# Residue replacements in a nanobody modelled against a flavin reductase-like protein

The target is an NADPH-dependent FMN reductase-like domain-containing protein from *Ligilactobacillus aviarius*.

Target sequence: MPKIAVIYGSSRHNGTGDRVVNHFKKVASTIKDAEIKFLTVRDYDLPFFDDDVPLMVPDRQLTGNAQKWVEDVKDADGYLIITPEYNRSIPEVLKNGIDYLGYEIKGKPVKIVSYSINMAGGAKAATALVDMLHMLNAVALPTNTALSKAQEWLNADGSFNQDADGYKYNVETAQNAFQEIIYYANALKDSPYQK

Starting nanobody (VHH), numbered sequentially along the chain: QVKLQQSGGGLVQPGGSLRLSCAASESIFNADAMGWYRQAPGNQRELVATILSDGGIIYADSVKGRFTISRDNAKNTVYLQMNNLEPGDTAVYYCNLLLRRSPAVAVLYWGQGTQVTVSS

Folding the sequences together gives this model.
Amino acid sequence: MPKIAVIYGSSRHNGTGDRVVNHFKKVASTIKDAEIKFLTVRDYDLPFFDDDVPLMVPDRQLTGNAQKWVEDVKDADGYLIITPEYNRSIPEVLKNGIDYLGYEIKGKPVKIVSYSINMAGGAKAATALVDMLHMLNAVALPTNTALSKAQEWLNADGSFNQDADGYKYNVETAQNAFQEIIYYANALKDSPYQK
Amino acid sequence: QVKLQQSGGGLVQPGGSLRLSCAASESIFNADAMGWYRQAPGNQRELVATILSDGGIIYADSVKGRFTISRDNAKNTVYLQMNNLEPGDTAVYYCNLLLRRSPAVAVLYWGQGTQVTVSS
């Protein structure tokens, strides 16, 4: 079974992103063909990245919360990154977490799930993230999922608001994102690109 | 690390009852979710029942009114009471648990599965 890490990159509490991650937690409880863990970047309390860091050096020494973060990220076969859009990019907390990474995600697949309170669904943050993932030699999957106006069709606990128009368009969206990342994680785990 | 030990399956006649148990090796008090699945031979797995972190419960339509999910935090155990069993309920049943490991990390764990067979 592949190990899937769901990485949640919002810096805000009690916002739309918390609803989205709670929804993904509910859906994850229905998935038996993967080991799933949720990593909330802001809760690692990462100091601002300021090290003289050879990011691509294997087994580099980190300490404290940064070491925990990198080890938790390394211990997965594929990733599902949930991100809002802050000023047409990803949040600074997620960028800081990414800045601690080197080869830990190399050759591993990544599904991007962006969200916003408007119709854009965080699409520009998702595009910016693809470029960052390519820098880390990750396999950004060919399609991104954008969750438009997610606060309208998700309740605070992540259950659907079935009275909202967005509900019927998003009934299977999280399940489909999990199925996609599980497929690629299995494929690349079983047949890694050897260089 | 966390182990989910399942028990309580077996062979039963149509109309009978079984109670499945799923005992965790750690506290389930702060679980984000816990649930039961089943998979019959040649079929996709399906959700049977889920308890959410707020206490909300979801049942598959095929088991509503016949099955009851419950939890006992003192025993770190999740139960599935299955009443009025039908041959279509024959499957391997799996429990799962979404457990917080730290403020930043939650992990999904699976039980080993237990066979339920409904036949005369």

Every structure and every effect on binding described here is a computational prediction, not a measurement.

## CDR3 and the target strand

Round 1 makes the replacement L98->H in the binder's CDR3, which is predicted to be strongly deleterious. In the starting design, L98 rests against target K25 and F38, whereas the histidine variant cannot be placed on the target with confidence. An aromatic ring and the aliphatic stem of a lysine offer a largely nonpolar surface, which probably suits leucine better than a rigid, polar imidazole.

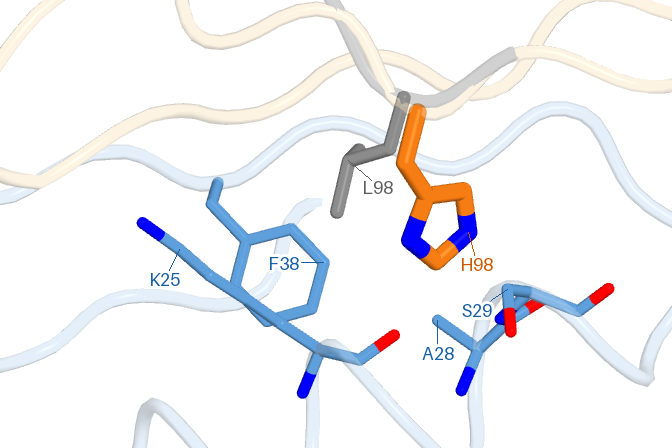
L98->H laid onto the earlier pose near target K25, A28, S29 and F38, with the old side chain in gray, the new one in orange and target residues in blue. In every panel, a dashed line is a polar contact in that particular model; a bond that most other predictions lack is treated as absent in the text.

In round 2, the CDR3 replacement V105->F gives a much poorer predicted binder. Binder V105 lies against L39, on a strand of the target, and its neighbours A104 and A106 hydrogen-bond to that strand through the backbone. No reliable complex emerges with phenylalanine. The ring keeps the nonpolar character of valine, so its bulk is the likelier problem, as it may hold the two backbones apart.

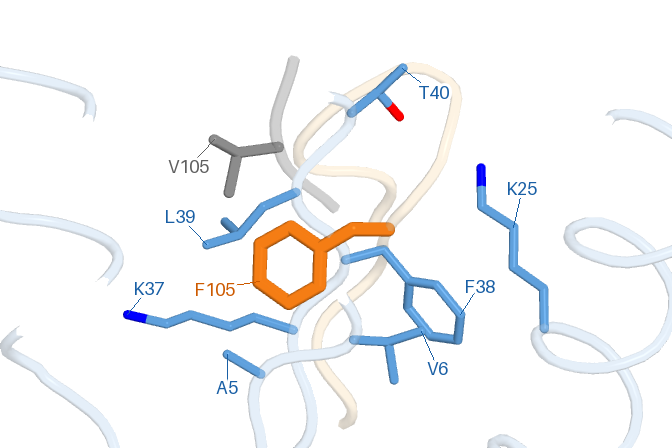
V105->F superimposed on the earlier pose, with target K37, F38, L39 and T40 among the residues drawn.

Round 3 combines V105->R with L108->Y, and the pair is predicted to be highly deleterious. The original binder residues both engage the target strand: V105 touches L39, while L108 meets I36 with its side chain and through backbone hydrogen bonding. The variant has no dependable pose. A long, charged arginine and a broad tyrosine could each disturb this close nonpolar fit, but their effects cannot be separated.

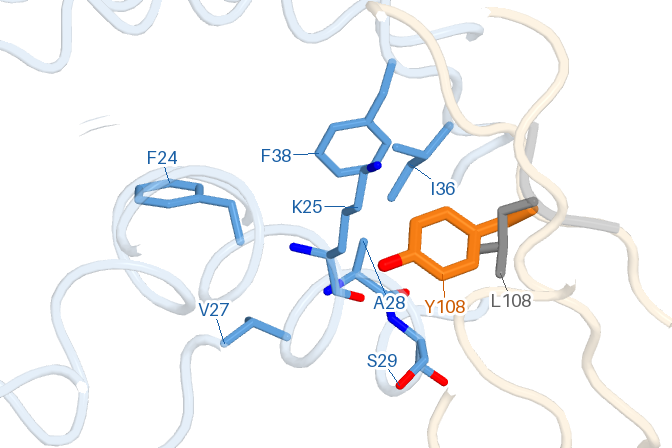
L108->Y laid onto the earlier pose, near target residues including A28, S29, I36 and F38.

With L98->I and A106->G, round 4 produces a far poorer predicted binder. Both positions lie at target F38, where binder L98 supplies side-chain packing and A106 a backbone hydrogen bond. The placement of the variant is uncertain. Isoleucine branches closer to the backbone than leucine and may fit differently, while glycine makes an extended strand more flexible. Either change, or both, could be responsible.

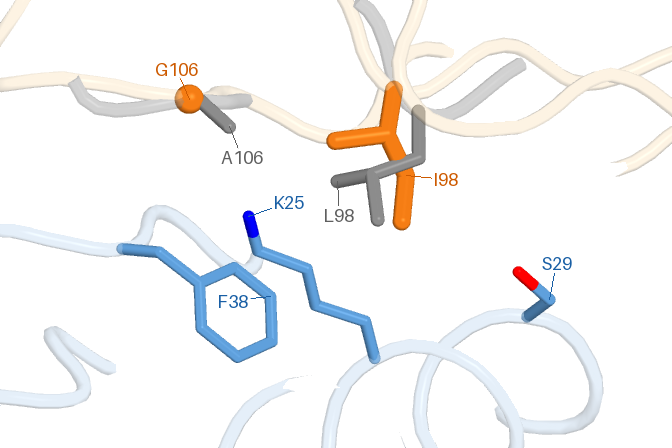
L98->I and A106->G, shown with target K25, S29 and F38.

The replacement in round 5, L108->P, is predicted to be severely deleterious. Binder L108 pairs its backbone with that of target I36, and with proline no convincing binding mode is found. Proline lacks an amide hydrogen and restricts the backbone, so it plausibly breaks the strand pairing as well as removing the leucine's packing. The starting nanobody remains the best design so far.

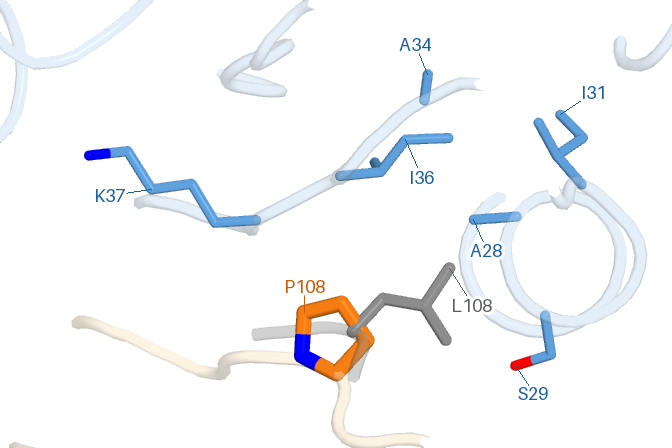
L108->P beside target residues including A28, S29, I36 and K37.

## CDR1, CDR2 and the tip of CDR3

Round 6 introduces A33->L in CDR1 and G56->R in CDR2, which together are predicted to be beneficial. Binder A33 only grazes S29 on the target helix, whereas leucine reaches K25. Binder G56 has no lasting contact, whereas arginine forms a salt bridge with D157 in a target loop.

Other binder residues shift too. L108 and W110 gain packing against target A28 and T30 respectively, L52 leaves target K26, and R45 comes close to the like-charged target K32. Added helix packing and the new charge pair are both reasonable explanations, and neither replacement can take sole credit. Both are carried forward.

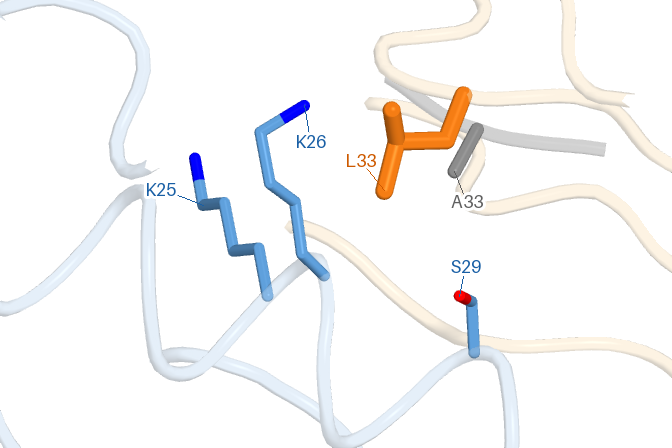
A33->L next to target K25, K26 and S29.

Round 7 places A104->W in CDR3 and yields a much poorer predicted binder than the best design so far. Binder A104 hydrogen-bonds to the backbone of target T40 and nestles against D43 and Y44. The tryptophan variant has no trustworthy pose, which suggests that a site fitted by a methyl group cannot take an indole while the backbones stay paired.

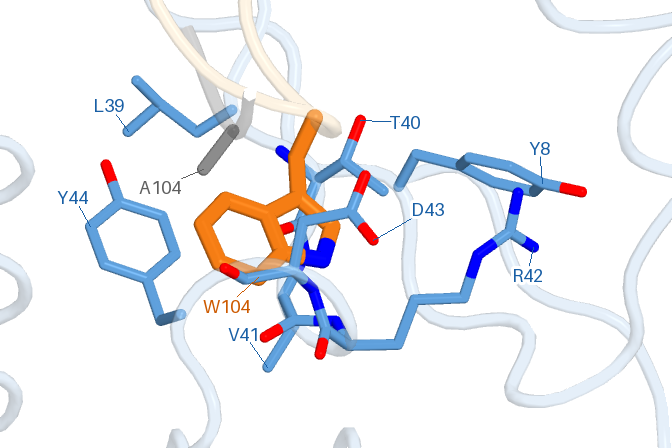
A104->W superimposed on the earlier pose, near target residues including T40, D43 and Y44.

In round 8, the CDR2 replacement I58->D is predicted to be beneficial. Neither isoleucine nor aspartate makes a persistent contact with the target in these models. Elsewhere, binder L52 regains its packing on target K26, while binder L33 loses its packing on K25. A negative charge might complement this lysine-bearing face from a distance, but the contacts do not explain the gain. D58 joins the best design so far.

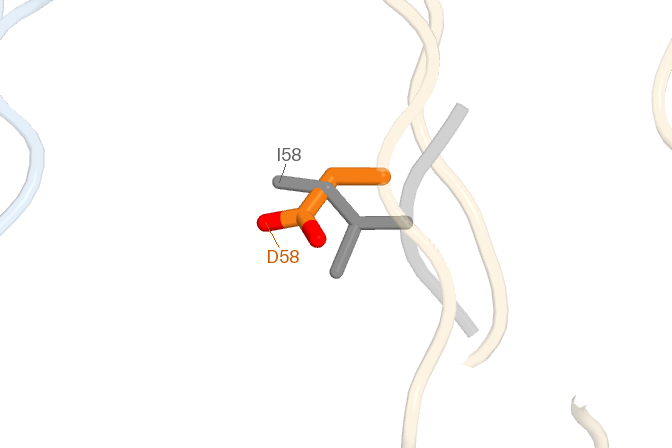
I58->D, with no target residue near enough to be drawn.

Round 9 shortens CDR3 side chains with P103->A and V105->A, and the result is a poorer predicted binder. Binder position 103 only brushes target D43, whether it is proline or alanine. At position 105, valine's packing on target L39 gives way to glancing contacts with F38, L39, Y44 and D72.

In addition, binder Q39 loses its hydrogen bond to target K32, which binder Y94 now touches, and binder L52 comes off target K26. Alanine may be too small to cover target L39, although removing proline could also loosen the loop.

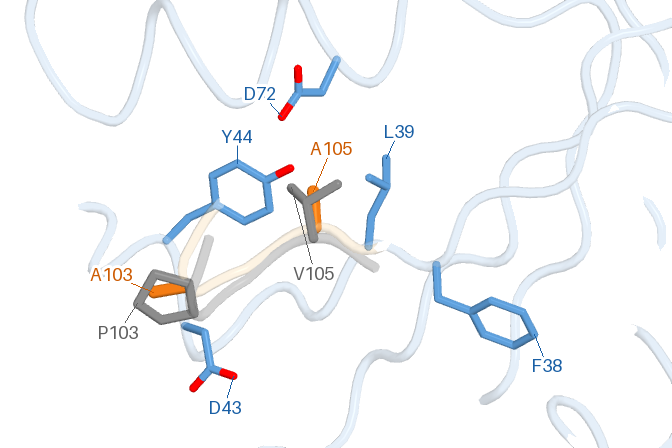
V105->A and P103->A, shown with target F38, L39, D43, Y44 and D72.

## Around target K25 and K26

A106->F, the CDR3 replacement of round 10, is predicted to be deleterious. Binder F106 preserves the backbone hydrogen bond that alanine makes with target F38 and adds packing against target K25, so the contacts alone do not account for the loss. One possibility is that the ring crowds a lysine already engaged by binder D32 and L98. An additional contact need not make a better interface.

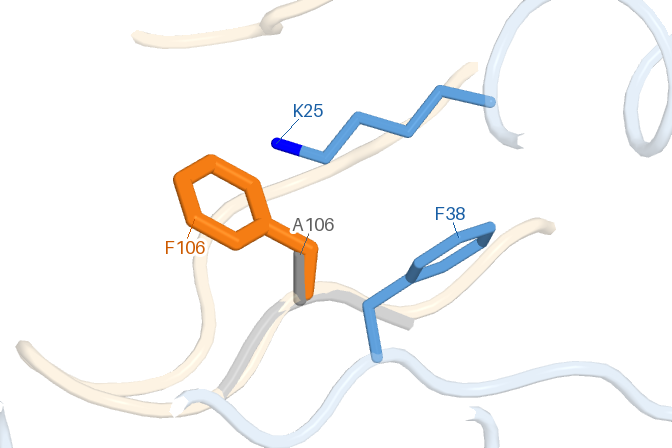
A106->F alongside target K25 and F38.

Round 11 makes L52->F in CDR2, with a neutral predicted effect. Binder L52 lies against target K26 and D157, and phenylalanine retains only the K26 contact. Binder L33 moves from target K26 to K25, and at target K32 packing by binder Y94 takes the place of the hydrogen bond from binder Q39. The position seems to accept either nonpolar shape, with no advantage from the larger one. L52 stays.

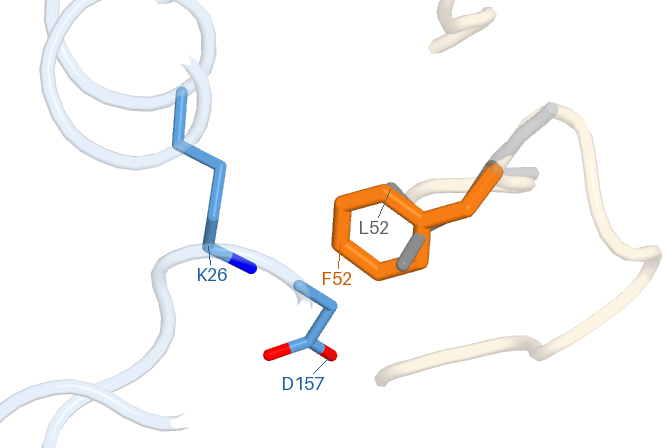
L52->F with target K26 and D157.

In round 12, L98->M in CDR3 is also predicted to be neutral. Methionine sits against target K25 and F38 just as leucine does, although binder L52 loses its packing on target K26. Set beside the histidine of round 1, this suggests that the site needs a nonpolar side chain of about leucine's size, and that a flexible one can adapt to it. The best design so far keeps L98.

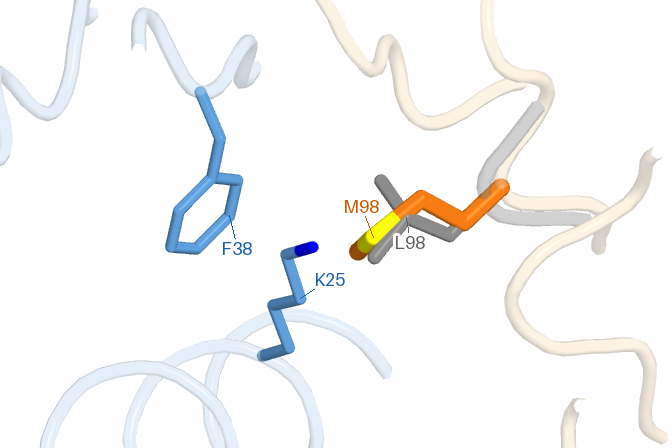
L98->M against target K25 and F38.

## The target's D157 loop, strand and helix

Round 13 brings D54->S into CDR2 and gives a better predicted binder. Binder D54 has no stable contact in the best design so far, though in the starting model it lay close to the like-charged target D157. Serine touches D157 lightly, and binder R56 gains a hydrogen bond to target S159. Removing a negative charge probably makes this acidic loop easier to approach.

The framework also readjusts. Binder Y37 gives up its hydrogen bond and packing with target S29 and settles against K32, binder L47 meets target T30, and binder Q39 loses its hydrogen bond to target K32. S54 is carried forward.

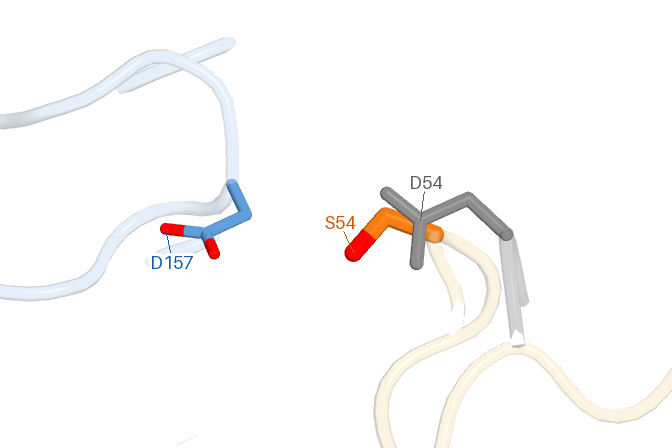
D54->S near target D157.

For round 14 the replacement is A104->P in CDR3, predicted to be strongly deleterious. Alanine provides backbone pairing with target T40 and a close fit against D43 and Y44, while the proline variant cannot be positioned reliably. Proline is far smaller than the tryptophan of round 7, so a different cause is likely: it constrains the backbone and cannot donate a hydrogen bond there.

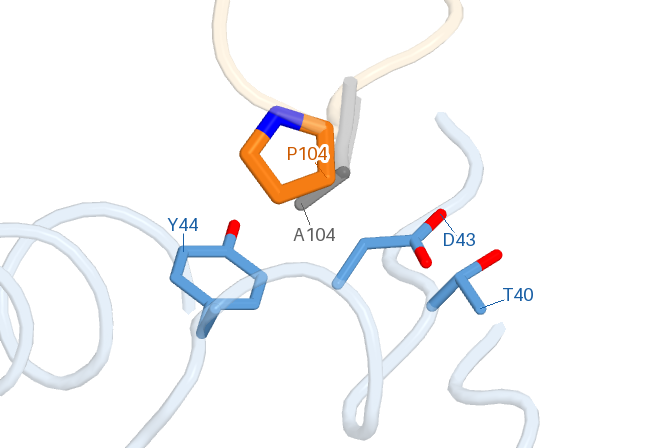
A104->P with target T40, D43 and Y44.

Round 15 makes R56->M in CDR2, leaving an about equally good predicted binder. The hydrogen bond from arginine to target S159 disappears, and methionine only skims D157. Neither that bond nor the positive charge therefore appears essential in this background, which cautions against attributing the gain of round 6 to the salt bridge. R56 is retained.

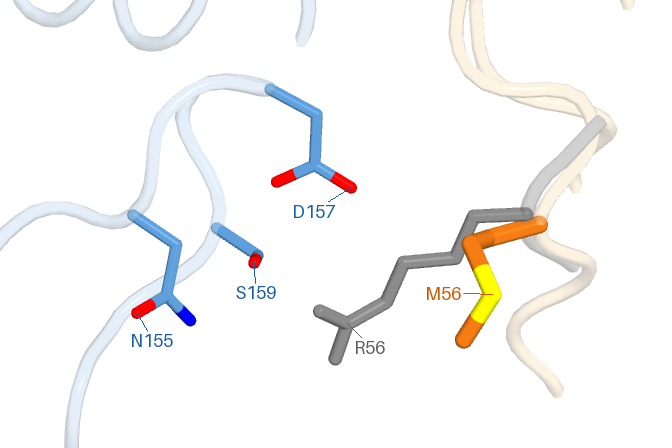
R56->M near target N155, D157 and S159.

In round 16, the CDR1 replacements F29->S and L33->V are jointly predicted to be beneficial. Binder position 29 has no sustained target contact as either phenylalanine or serine. At binder position 33, leucine lies against target K26 and S29, whereas valine packs on K25. Binder D32 also gains packing on K25, and target S29 gains contact with binder L47 while losing it with L108.

The compact valine may seat CDR1 better on the helix, or serine may alter the loop's conformation, and the round does not distinguish between them. Both replacements are kept.

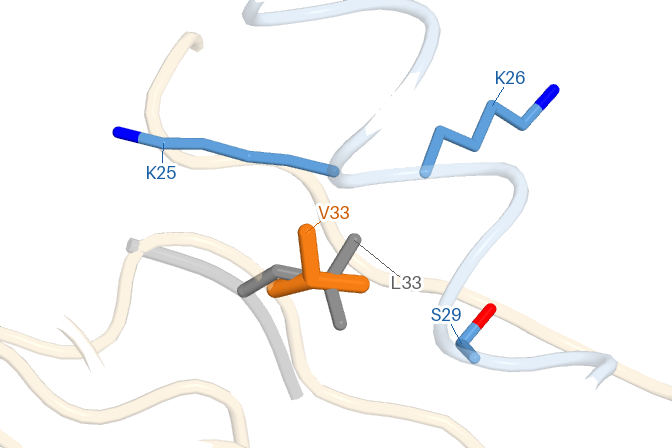
L33->V beside target K25, K26 and S29.

## The assembled interface

The design from round 16 is the best overall. It is a far better predicted binder than the starting nanobody, and its interface is modelled with confidence. It carries F29->S, A33->V, D54->S, G56->R and I58->D, with CDR3 unchanged.

Final nanobody sequence: QVKLQQSGGGLVQPGGSLRLSCAASESISNADVMGWYRQAPGNQRELVATILSSGRIDYADSVKGRFTISRDNAKNTVYLQMNNLEPGDTAVYYCNLLLRRSPAVAVLYWGQGTQVTVSS

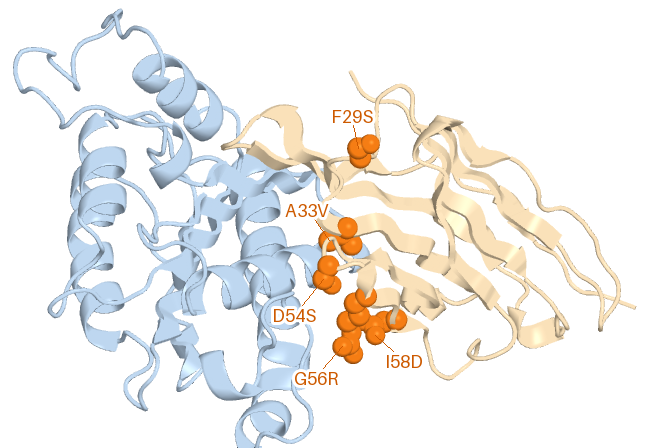
The whole final complex, with the target in pale blue, the binder in pale orange and side chains that differ from the start as orange spheres.

The predictions favor a binder whose CDR3 pairs with the target strand, with binder A104, A106 and L108 hydrogen-bonding to the backbones of target T40, F38 and I36. The preferred side chains are small or moderate and nonpolar: alanine at binder positions 104 and 106, valine at 105 against target L39, leucine at 108, and leucine or methionine at 98 against target K25 and F38.

Along the target helix, the models favor nonpolar packing combined with acidic partners for the lysines. Binder V33 rests on target K25 and binder L52 on K26, where phenylalanine is also tolerated. Binder D32 forms a salt bridge with K25, and D58 forms one with K26 in the final model, although that contact was absent when D58 was introduced. The binder's framework residues Y37, L47, Y94 and W110 cover target S29, T30 and K32, while binder R45 pairs with target D33.

At the target's D157 loop, the predictions prefer a small, neutral, polar residue at binder position 54, where serine hydrogen-bonds to D157 in the final model. Binder position 56 accepts arginine or methionine. The features to avoid in the binder are aspartate at 54, histidine at 98, large aromatic residues at 104, 105 or 106, and proline at 104 or 108, where the backbone pairs with the target.